Q: The target is a DUF6908 domain-containing protein: MQTILHILKSAGGWNPGLSLTIDNAPYMPLVIEALDELGPCGLPALSVAHYGEQNGDLMRDPEMCFELSLAGSIADLNPFYYRNDYIGCEQWSRFITGTDYAYVCNLHRQHVSFAKVWDRNLQSQGFAEAFEQQRKQAA

The starting design is an antibody Fv: VH: QVQLVQSGAEVKKPGASVKVSCKAFGYNLNRSYLHWVRQAPGQGLEWVGWIFPYNDTTNYAQKFQGRVTMTRDTSISTAYMELSRLRSDDTAVYYCARMIGYSPMPYIWGQGTMVTVSS VL: DIQMTQSPSSVSASVGDRVTIACRASESVIYKLNWYQQRPGKAPQLLIYAASSLQSGVPSRFSGSGSGTDFTLTINSLQPEDFATYYCQQKHGGSSTFGGGTKLEIK

Folding the sequences together gives this model.
Amino acid sequence: MQTILHILKSAGGWNPGLSLTIDNAPYMPLVIEALDELGPCGLPALSVAHYGEQNGDLMRDPEMCFELSLAGSIADLNPFYYRNDYIGCEQWSRFITGTDYAYVCNLHRQHVSFAKVWDRNLQSQGFAEAFEQQRKQAA
Amino acid sequence: QVQLVQSGAEVKKPGASVKVSCKAFGYNLNRSYLHWVRQAPGQGLEWVGWIFPYNDTTNYAQKFQGRVTMTRDTSISTAYMELSRLRSDDTAVYYCARMIGYSPMPYIWGQGTMVTVSS
Amino acid sequence: DIQMTQSPSSVSASVGDRVTIACRASESVIYKLNWYQQRPGKAPQLLIYAASSLQSGVPSRFSGSGSGTDFTLTINSLQPEDFATYYCQQKHGGSSTFGGGTKLEIK
């Protein structure tokens, strides 16, 4: 999710309470939020989502959650959660059960693959540029 | 299997401090936020704050800033909430809780600790 | 801190009735809104999380809806065990606040 990493860098990085909504009509808004929970490996975590609406309710289409890893100047987003309310899908590819770390290898691979496709779409749709315009107008 | 067990009831005078403990069983305090919530008799729920396992970062409700301290001792799987300069309106049941999040682990609340502040 | 306004503060209803409880946030919490049921002398029990997701073991007569600032808990066909106090809770942005509560009483 390189598009998300660029947006985070421009926004000043991850912090508790981070909440970004990026409008980019005609596409669904992109919402990026810090989670109120550490990720499965004890790292800062965030949600990335598109929302639809059905009868006044927000529909995640989709939502993914990622752990943010910073190794020196290198940042990485490692998925652990996927949800799509239109198809009734909710998946944890990495999680804590009791005191143990669980890793669902095939599902995690699918989450990584999906995130790559989503990133290409976000790049081609211009979400990084939309965020920069949004921030310049607010300044 | 997952359980939060709190220390017993306390009676304090105004101006004193109280330290409530919350011992975790089958639950890793190093992985999730631990919240503290209080409820005065006949009143609603009030969020006090949380302690975050990453660098023991804390976040307190504005009302409690400067009076509350949340800590952990992971060697005994125990979290603490200390409230200082007690007033009569601090009389409440104090709960520790793991709240629902992005994990299939169940949410859980401690049994509560009654703190009475009276002169 | 985000303020949560819950209404009504109390409601009288009969078994079999439909009851709707509202919760309004002072700013958007997206869908980071939970509903709890509390019986006297007991710790709160989670009913609904993430605005509309039903917690395991909670009867299907409970439902949640809404997003942003306006949220609703609906109880269809009240049962005797549903007479309790209900709270909404926001968990947006790393902080939390509860609504003032709604006491549901038997008519």

With each chain numbered sequentially, how does it sit on the target?

A: The structures and binding effects are all computed estimates that would need confirming by experiment. CDR-H3 lies across the target's strands, with VH Y102 near target E63 and VH P104 against target W92 and F95. CDR-H2 covers target L38, while CDR-L1 rests on target Y51. VL K91 and VH R98 form salt bridges with D36 and E37, respectively, in a target loop.

Q: VL Y49, in the framework, makes no steady contact with the target. What's the verdict on VL Y49H?

A: Neutral. Predicted binding is about the same as for the parent, meaning the best design so far. Histidine finds no lasting partner either, which probably explains why the choice of ring matters little. The starting design remains the parent.

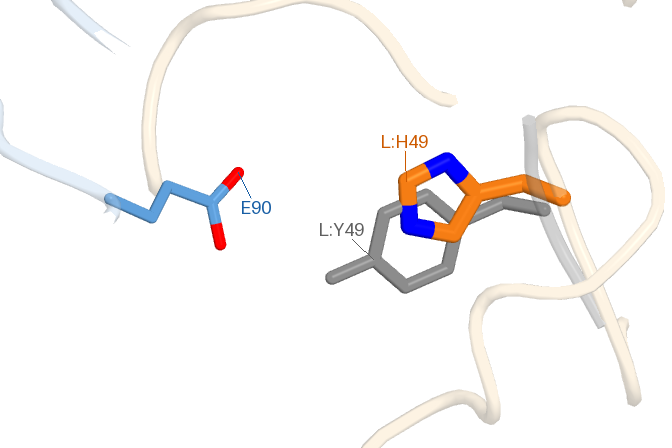
VL Y49H is shown near target E90, with the old side chain in gray, the new one in orange and the target in blue. Throughout, dashed lines are the polar contacts of just the one model drawn; the text follows the consensus of the predictions, so the two can differ.

Q: VH M105, in CDR-H3, only grazes target I96 and G98. If VH M105N were the only difference from the parent, would binding remain the same?

A: Yes, it is expected to stay much the same. The shorter, polar asparagine has no consistent target contact, suggesting that methionine's light touch adds little. The replacement is not kept.

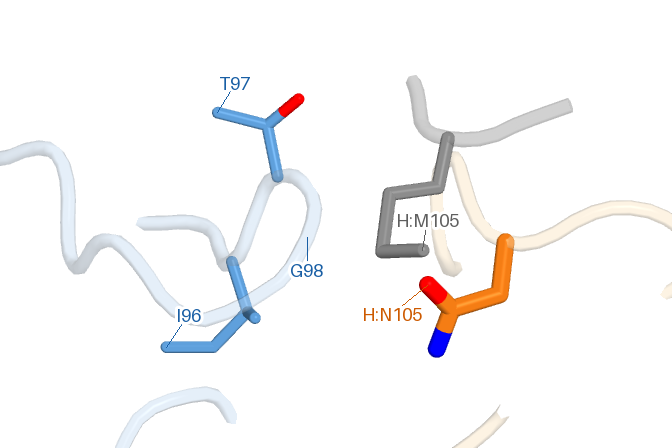
VH M105N is shown with target I96, T97 and G98.

Q: VH Y102, in CDR-H3, lies against target L35, E63, C65 and Y81. It hydrogen-bonds to E63 and, through its backbone, to target E37. Could you say whether VH Y102R is favourable?

A: It is predicted to be neither favourable nor harmful, so tyrosine stays. Arginine still meets target L35, E63 and C65 and forms a salt bridge with E63. However, it loses target Y81 and brings positive charge close to target R60, which also loses its packing with VL Y31. The gains and costs plausibly cancel.

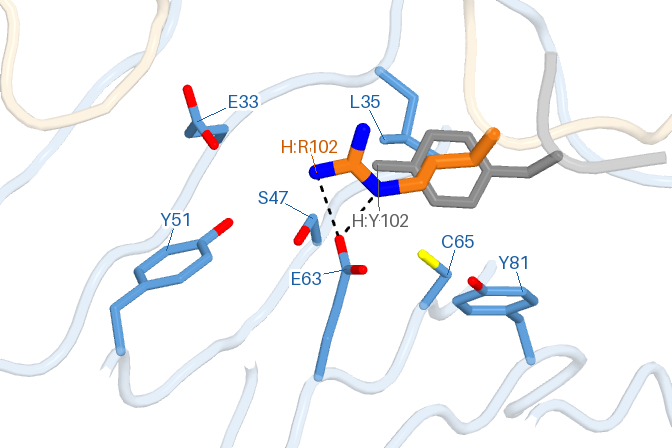
VH Y102R is shown among target residues including L35, E63, C65 and Y81.

Q: VL K32, in CDR-L1, just brushes target E33. Is the VL K32R design better, worse or the same as the parent?

A: About the same in predicted binding, and it is not carried forward. Arginine forms a salt bridge with target E33. Elsewhere, the VH Y102 backbone gains a hydrogen bond to target W92 and VL I30 meets target V31, while VL Y31 comes away from target R60. Charged groups must shed water to pair, which may offset the new attraction.

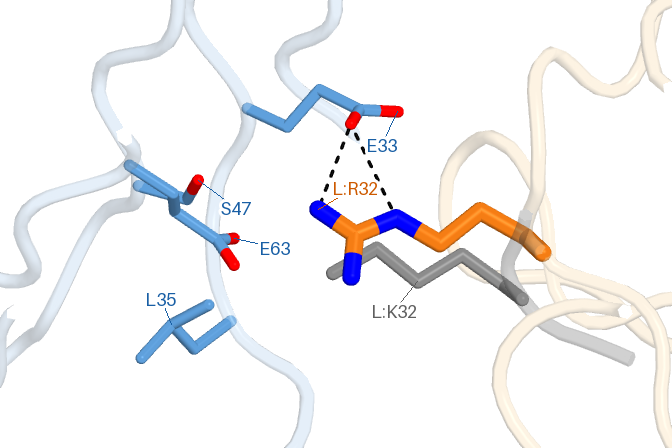
VL K32R is shown with target E33, L35, S47 and E63.

Q: VH G26, in CDR-H1, has only glancing contact with target G98. What's the verdict on VH G26N?

A: Neutral, with computed binding essentially unchanged. Asparagine makes no stable target contact, and VL Y31 again loses its packing against target R60. The position seems too peripheral for this side chain to help, and the parent keeps glycine.

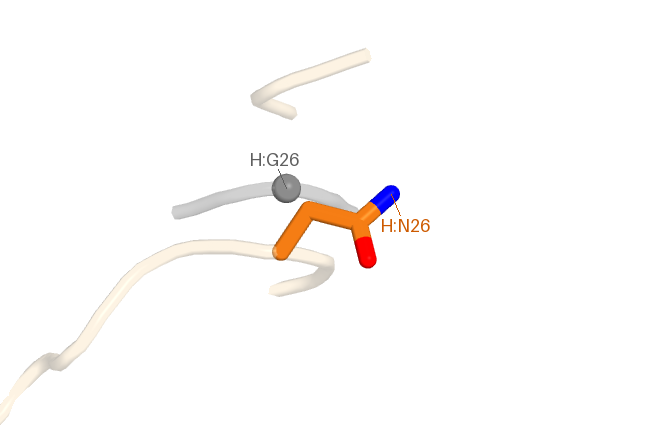
VH G26N is shown with no target residue close enough to be drawn.

Q: VL K91, in CDR-L3, makes the salt bridge with target D36. With VL K91F as the only difference, would binding remain the same?

A: No, it is predicted to fall sharply, so lysine stays. The design has no reliably predicted position on the target, leaving its contacts unknown. Phenylalanine is bulky and uncharged, so it probably deprives target D36 of its partner and may also crowd a polar site.

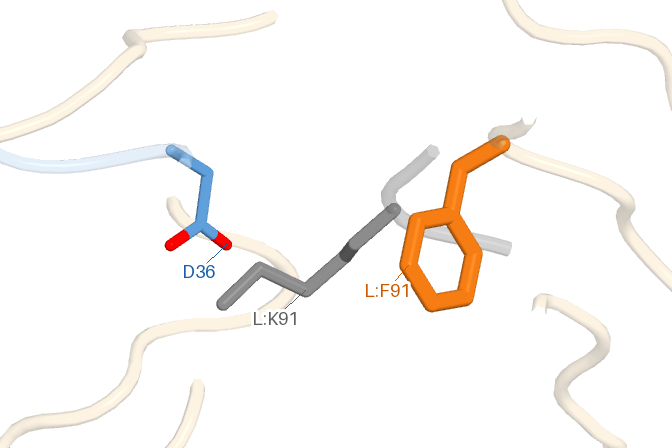
VL K91F is shown with target D36.

Q: VH G101, in CDR-H3, scarcely reaches target E37. Is VH G101K a favourable replacement?

A: It is neutral in the prediction and is not kept. Lysine also only skims target E37, but contacts shift around it. VH M105 meets target T97, VL Y49 hydrogen-bonds to target E90, and VL S67 bonds to the backbone of target L58. Meanwhile, VH R98 loses its salt bridge with target E37, and VH P53 and VH Y102 lose their packing against target L38 and E63, respectively. This looks like a roughly even exchange.

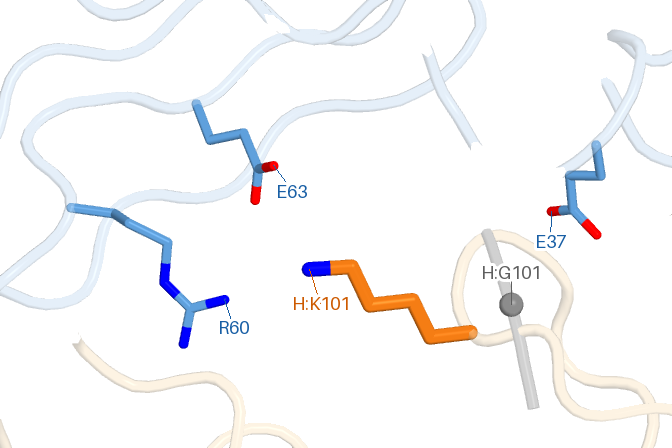
VH G101K is shown with target E37, R60 and E63.

Q: VL S53, in CDR-L2, hydrogen-bonds to target R83. Is VL S53I better, worse or the same for binding?

A: Much the same, as modelled, so serine stays. Isoleucine cannot make that hydrogen bond but leans against target R83 instead, while VL Y31 loses its packing with target R60. Arginine offers a hydrocarbon stem as well as a polar tip, so either kind of contact may serve about equally.

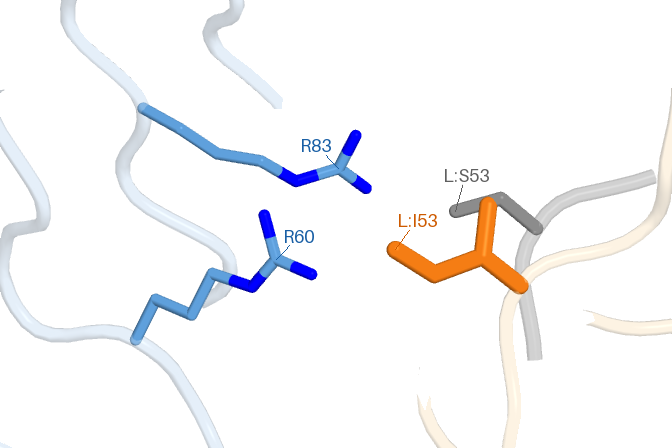
VL S53I is shown with target R60 and R83.

Q: VH R31, in CDR-H1, hydrogen-bonds to the backbone of target P40 and rests against target I96. What's the verdict on VH R31K?

A: Unfavourable, with weaker predicted binding. Lysine loses those contacts and instead makes a backbone-to-backbone hydrogen bond with target L38. Since the charge is unchanged, arginine's reach and broad hydrogen-bonding tip are probably what suit this target loop. The parent keeps arginine.

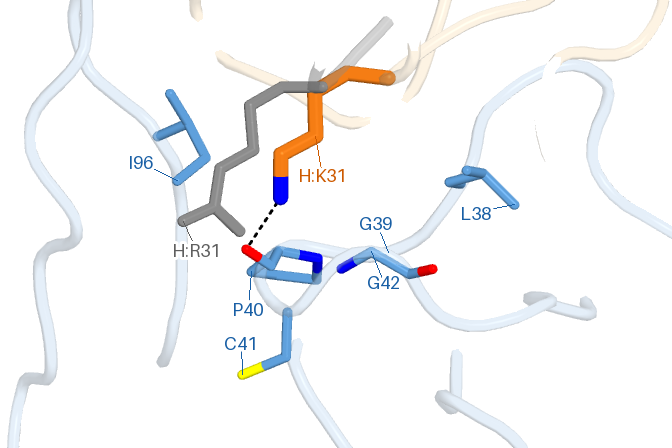
VH R31K is shown beside the target loop from L38 to G42 and target I96.

Q: VL I30, in CDR-L1, sits against target Y51. If VL I30L were the only difference, would binding remain the same?

A: No, it is predicted to increase, and this design becomes the parent. Leucine keeps target Y51 and also reaches target L58, while the VH Y102 backbone gains a hydrogen bond to target W92. Leucine branches farther from the backbone than isoleucine, which may fit this hydrophobic patch better. The W92 bond also appears with the neutral VL K32R, so packing is the likelier explanation.

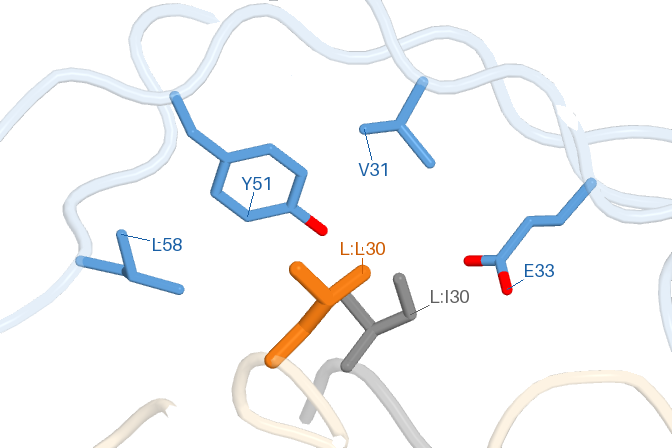
VL I30L is shown with target V31, E33, Y51 and L58.

Q: In this parent, VH Y102 touches target L35, C65 and Y81, packs and hydrogen-bonds with target E63, and bonds through its backbone to target E37 and W92. Could you say whether VH Y102K is favourable?

A: Yes, predicted binding improves, and it joins VL I30L in the parent. Lysine preserves the backbone bonds and the packing against target L35, C65 and Y81, and it forms a salt bridge with target E63. Its hydrocarbon stem seems to stand in for the ring while its tip pairs with the acid, apparently outweighing any repulsion from nearby target R60.

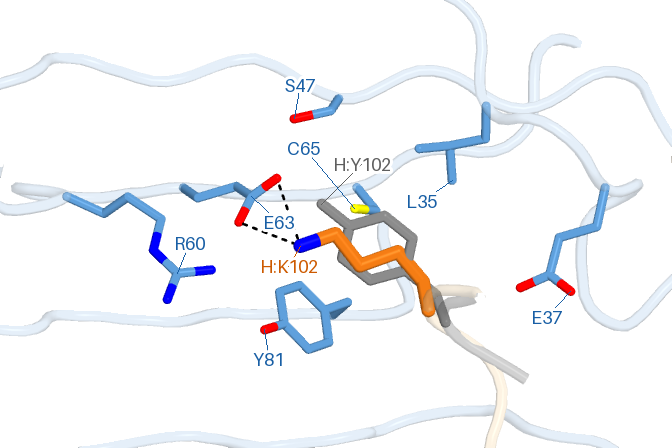
VH Y102K is shown among target residues including L35, R60, E63, C65 and Y81.

Q: VH K102 now holds that packing, those backbone bonds and the salt bridge with target E63. Is VH K102R better, worse or the same?

A: Worse in predicted binding, so lysine stays. Arginine makes the same contacts and also lies near target R60, so the contacts do not explain the difference. Its broader tip may fit less comfortably. Given the neutral VH Y102R, positive charge alone seems insufficient here.

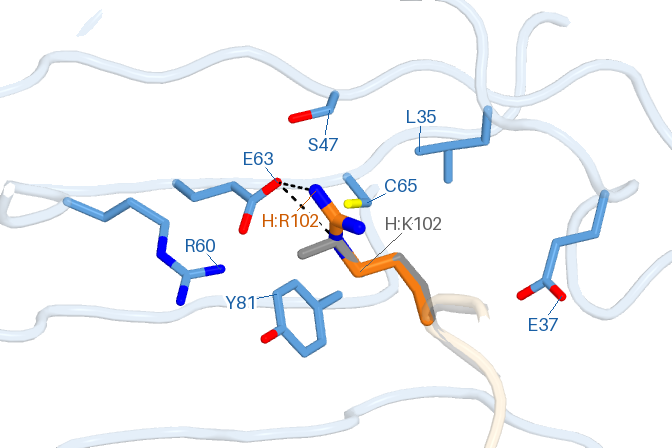
VH K102R is shown among target residues including L35, R60, E63, C65 and Y81.

Q: VH F52, in CDR-H2, lies against target P16 and L38 in this parent. What's the verdict on VH F52Y?

A: Unfavourable: computed binding weakens, and phenylalanine stays. Tyrosine keeps those neighbours and adds target W14. VH Y33 gains packing with target L35 and hydrogen bonds to the backbones of target P16 and L35, while VH S32 loses its packing with target E37. These contacts do not readily explain the decline, though the added hydroxyl may be costly in largely nonpolar surroundings.

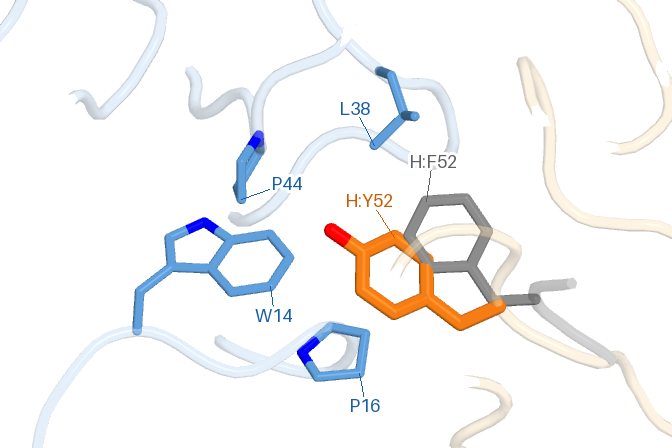
VH F52Y is shown with target W14, P16, L38 and P44.

Q: VL Y31, in CDR-L1, rests on target Y51 and R60 and hydrogen-bonds to target E63. With only VL Y31F changed, would binding remain the same?

A: Yes, it is expected to stay about level, so the parent keeps tyrosine. Phenylalanine gives up the hydrogen bond, retains target Y51 and R60, and adds target L58. Either the hydroxyl contributes little or the new packing may make up for it.

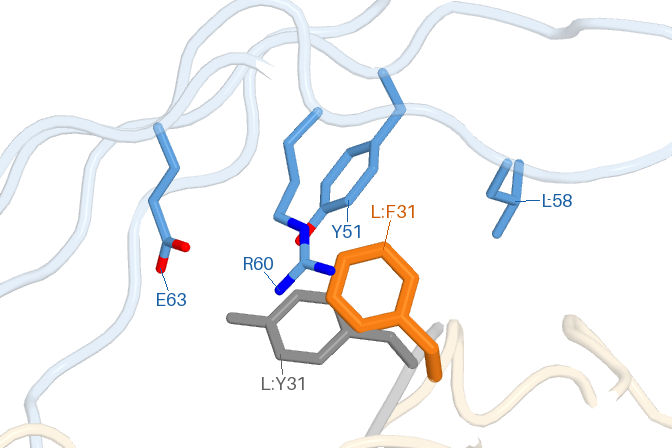
VL Y31F is shown with target Y51, L58, R60 and E63.

Q: Which design is best overall?

A: The one carrying VL I30L and VH Y102K: VH: QVQLVQSGAEVKKPGASVKVSCKAFGYNLNRSYLHWVRQAPGQGLEWVGWIFPYNDTTNYAQKFQGRVTMTRDTSISTAYMELSRLRSDDTAVYYCARMIGKSPMPYIWGQGTMVTVSS VL: DIQMTQSPSSVSASVGDRVTIACRASESVLYKLNWYQQRPGKAPQLLIYAASSLQSGVPSRFSGSGSGTDFTLTINSLQPEDFATYYCQQKHGGSSTFGGGTKLEIK

Its predicted binding is far better than the starting design's, and its interface is modelled with confidence.

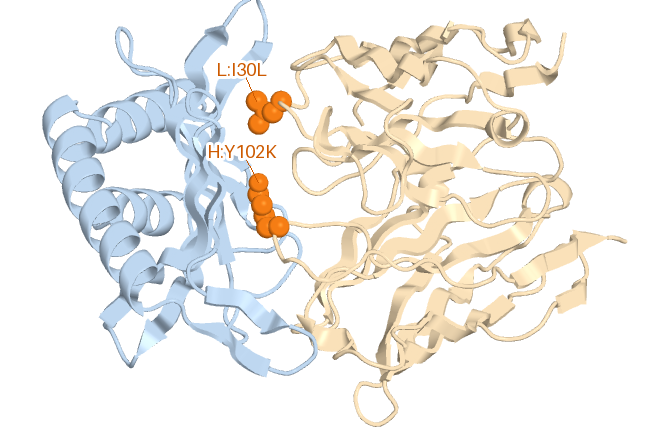
The whole final complex is shown with the target in pale blue, the binder in pale orange, and VL L30 and VH K102 as orange spheres.

Q: What does this target want from a binder?

A: The predictions favour well-placed positive charges facing its acids, especially VL K91 at target D36 and VH K102 at target E63, where lysine also lies along target L35, C65 and Y81. In the final design, VH R98 pairs with target E37 and VL K32 with target E33, though no replacement isolates the value of those charges. Arginine is preferred at VH 31, beside the backbone of the target loop from L38 to P40.

Around these polar contacts, they favour hydrophobic side chains of suitable shape: leucine at VL 30 and an aromatic ring at VL 31 against target Y51, and phenylalanine at VH 52 against target P16 and L38.

They argue most strongly against phenylalanine at VL 91, and also against the seemingly conservative VH R31K, VH K102R and VH F52Y. Replacements where the binder hardly reaches the target bring little predicted benefit, even when they add contacts.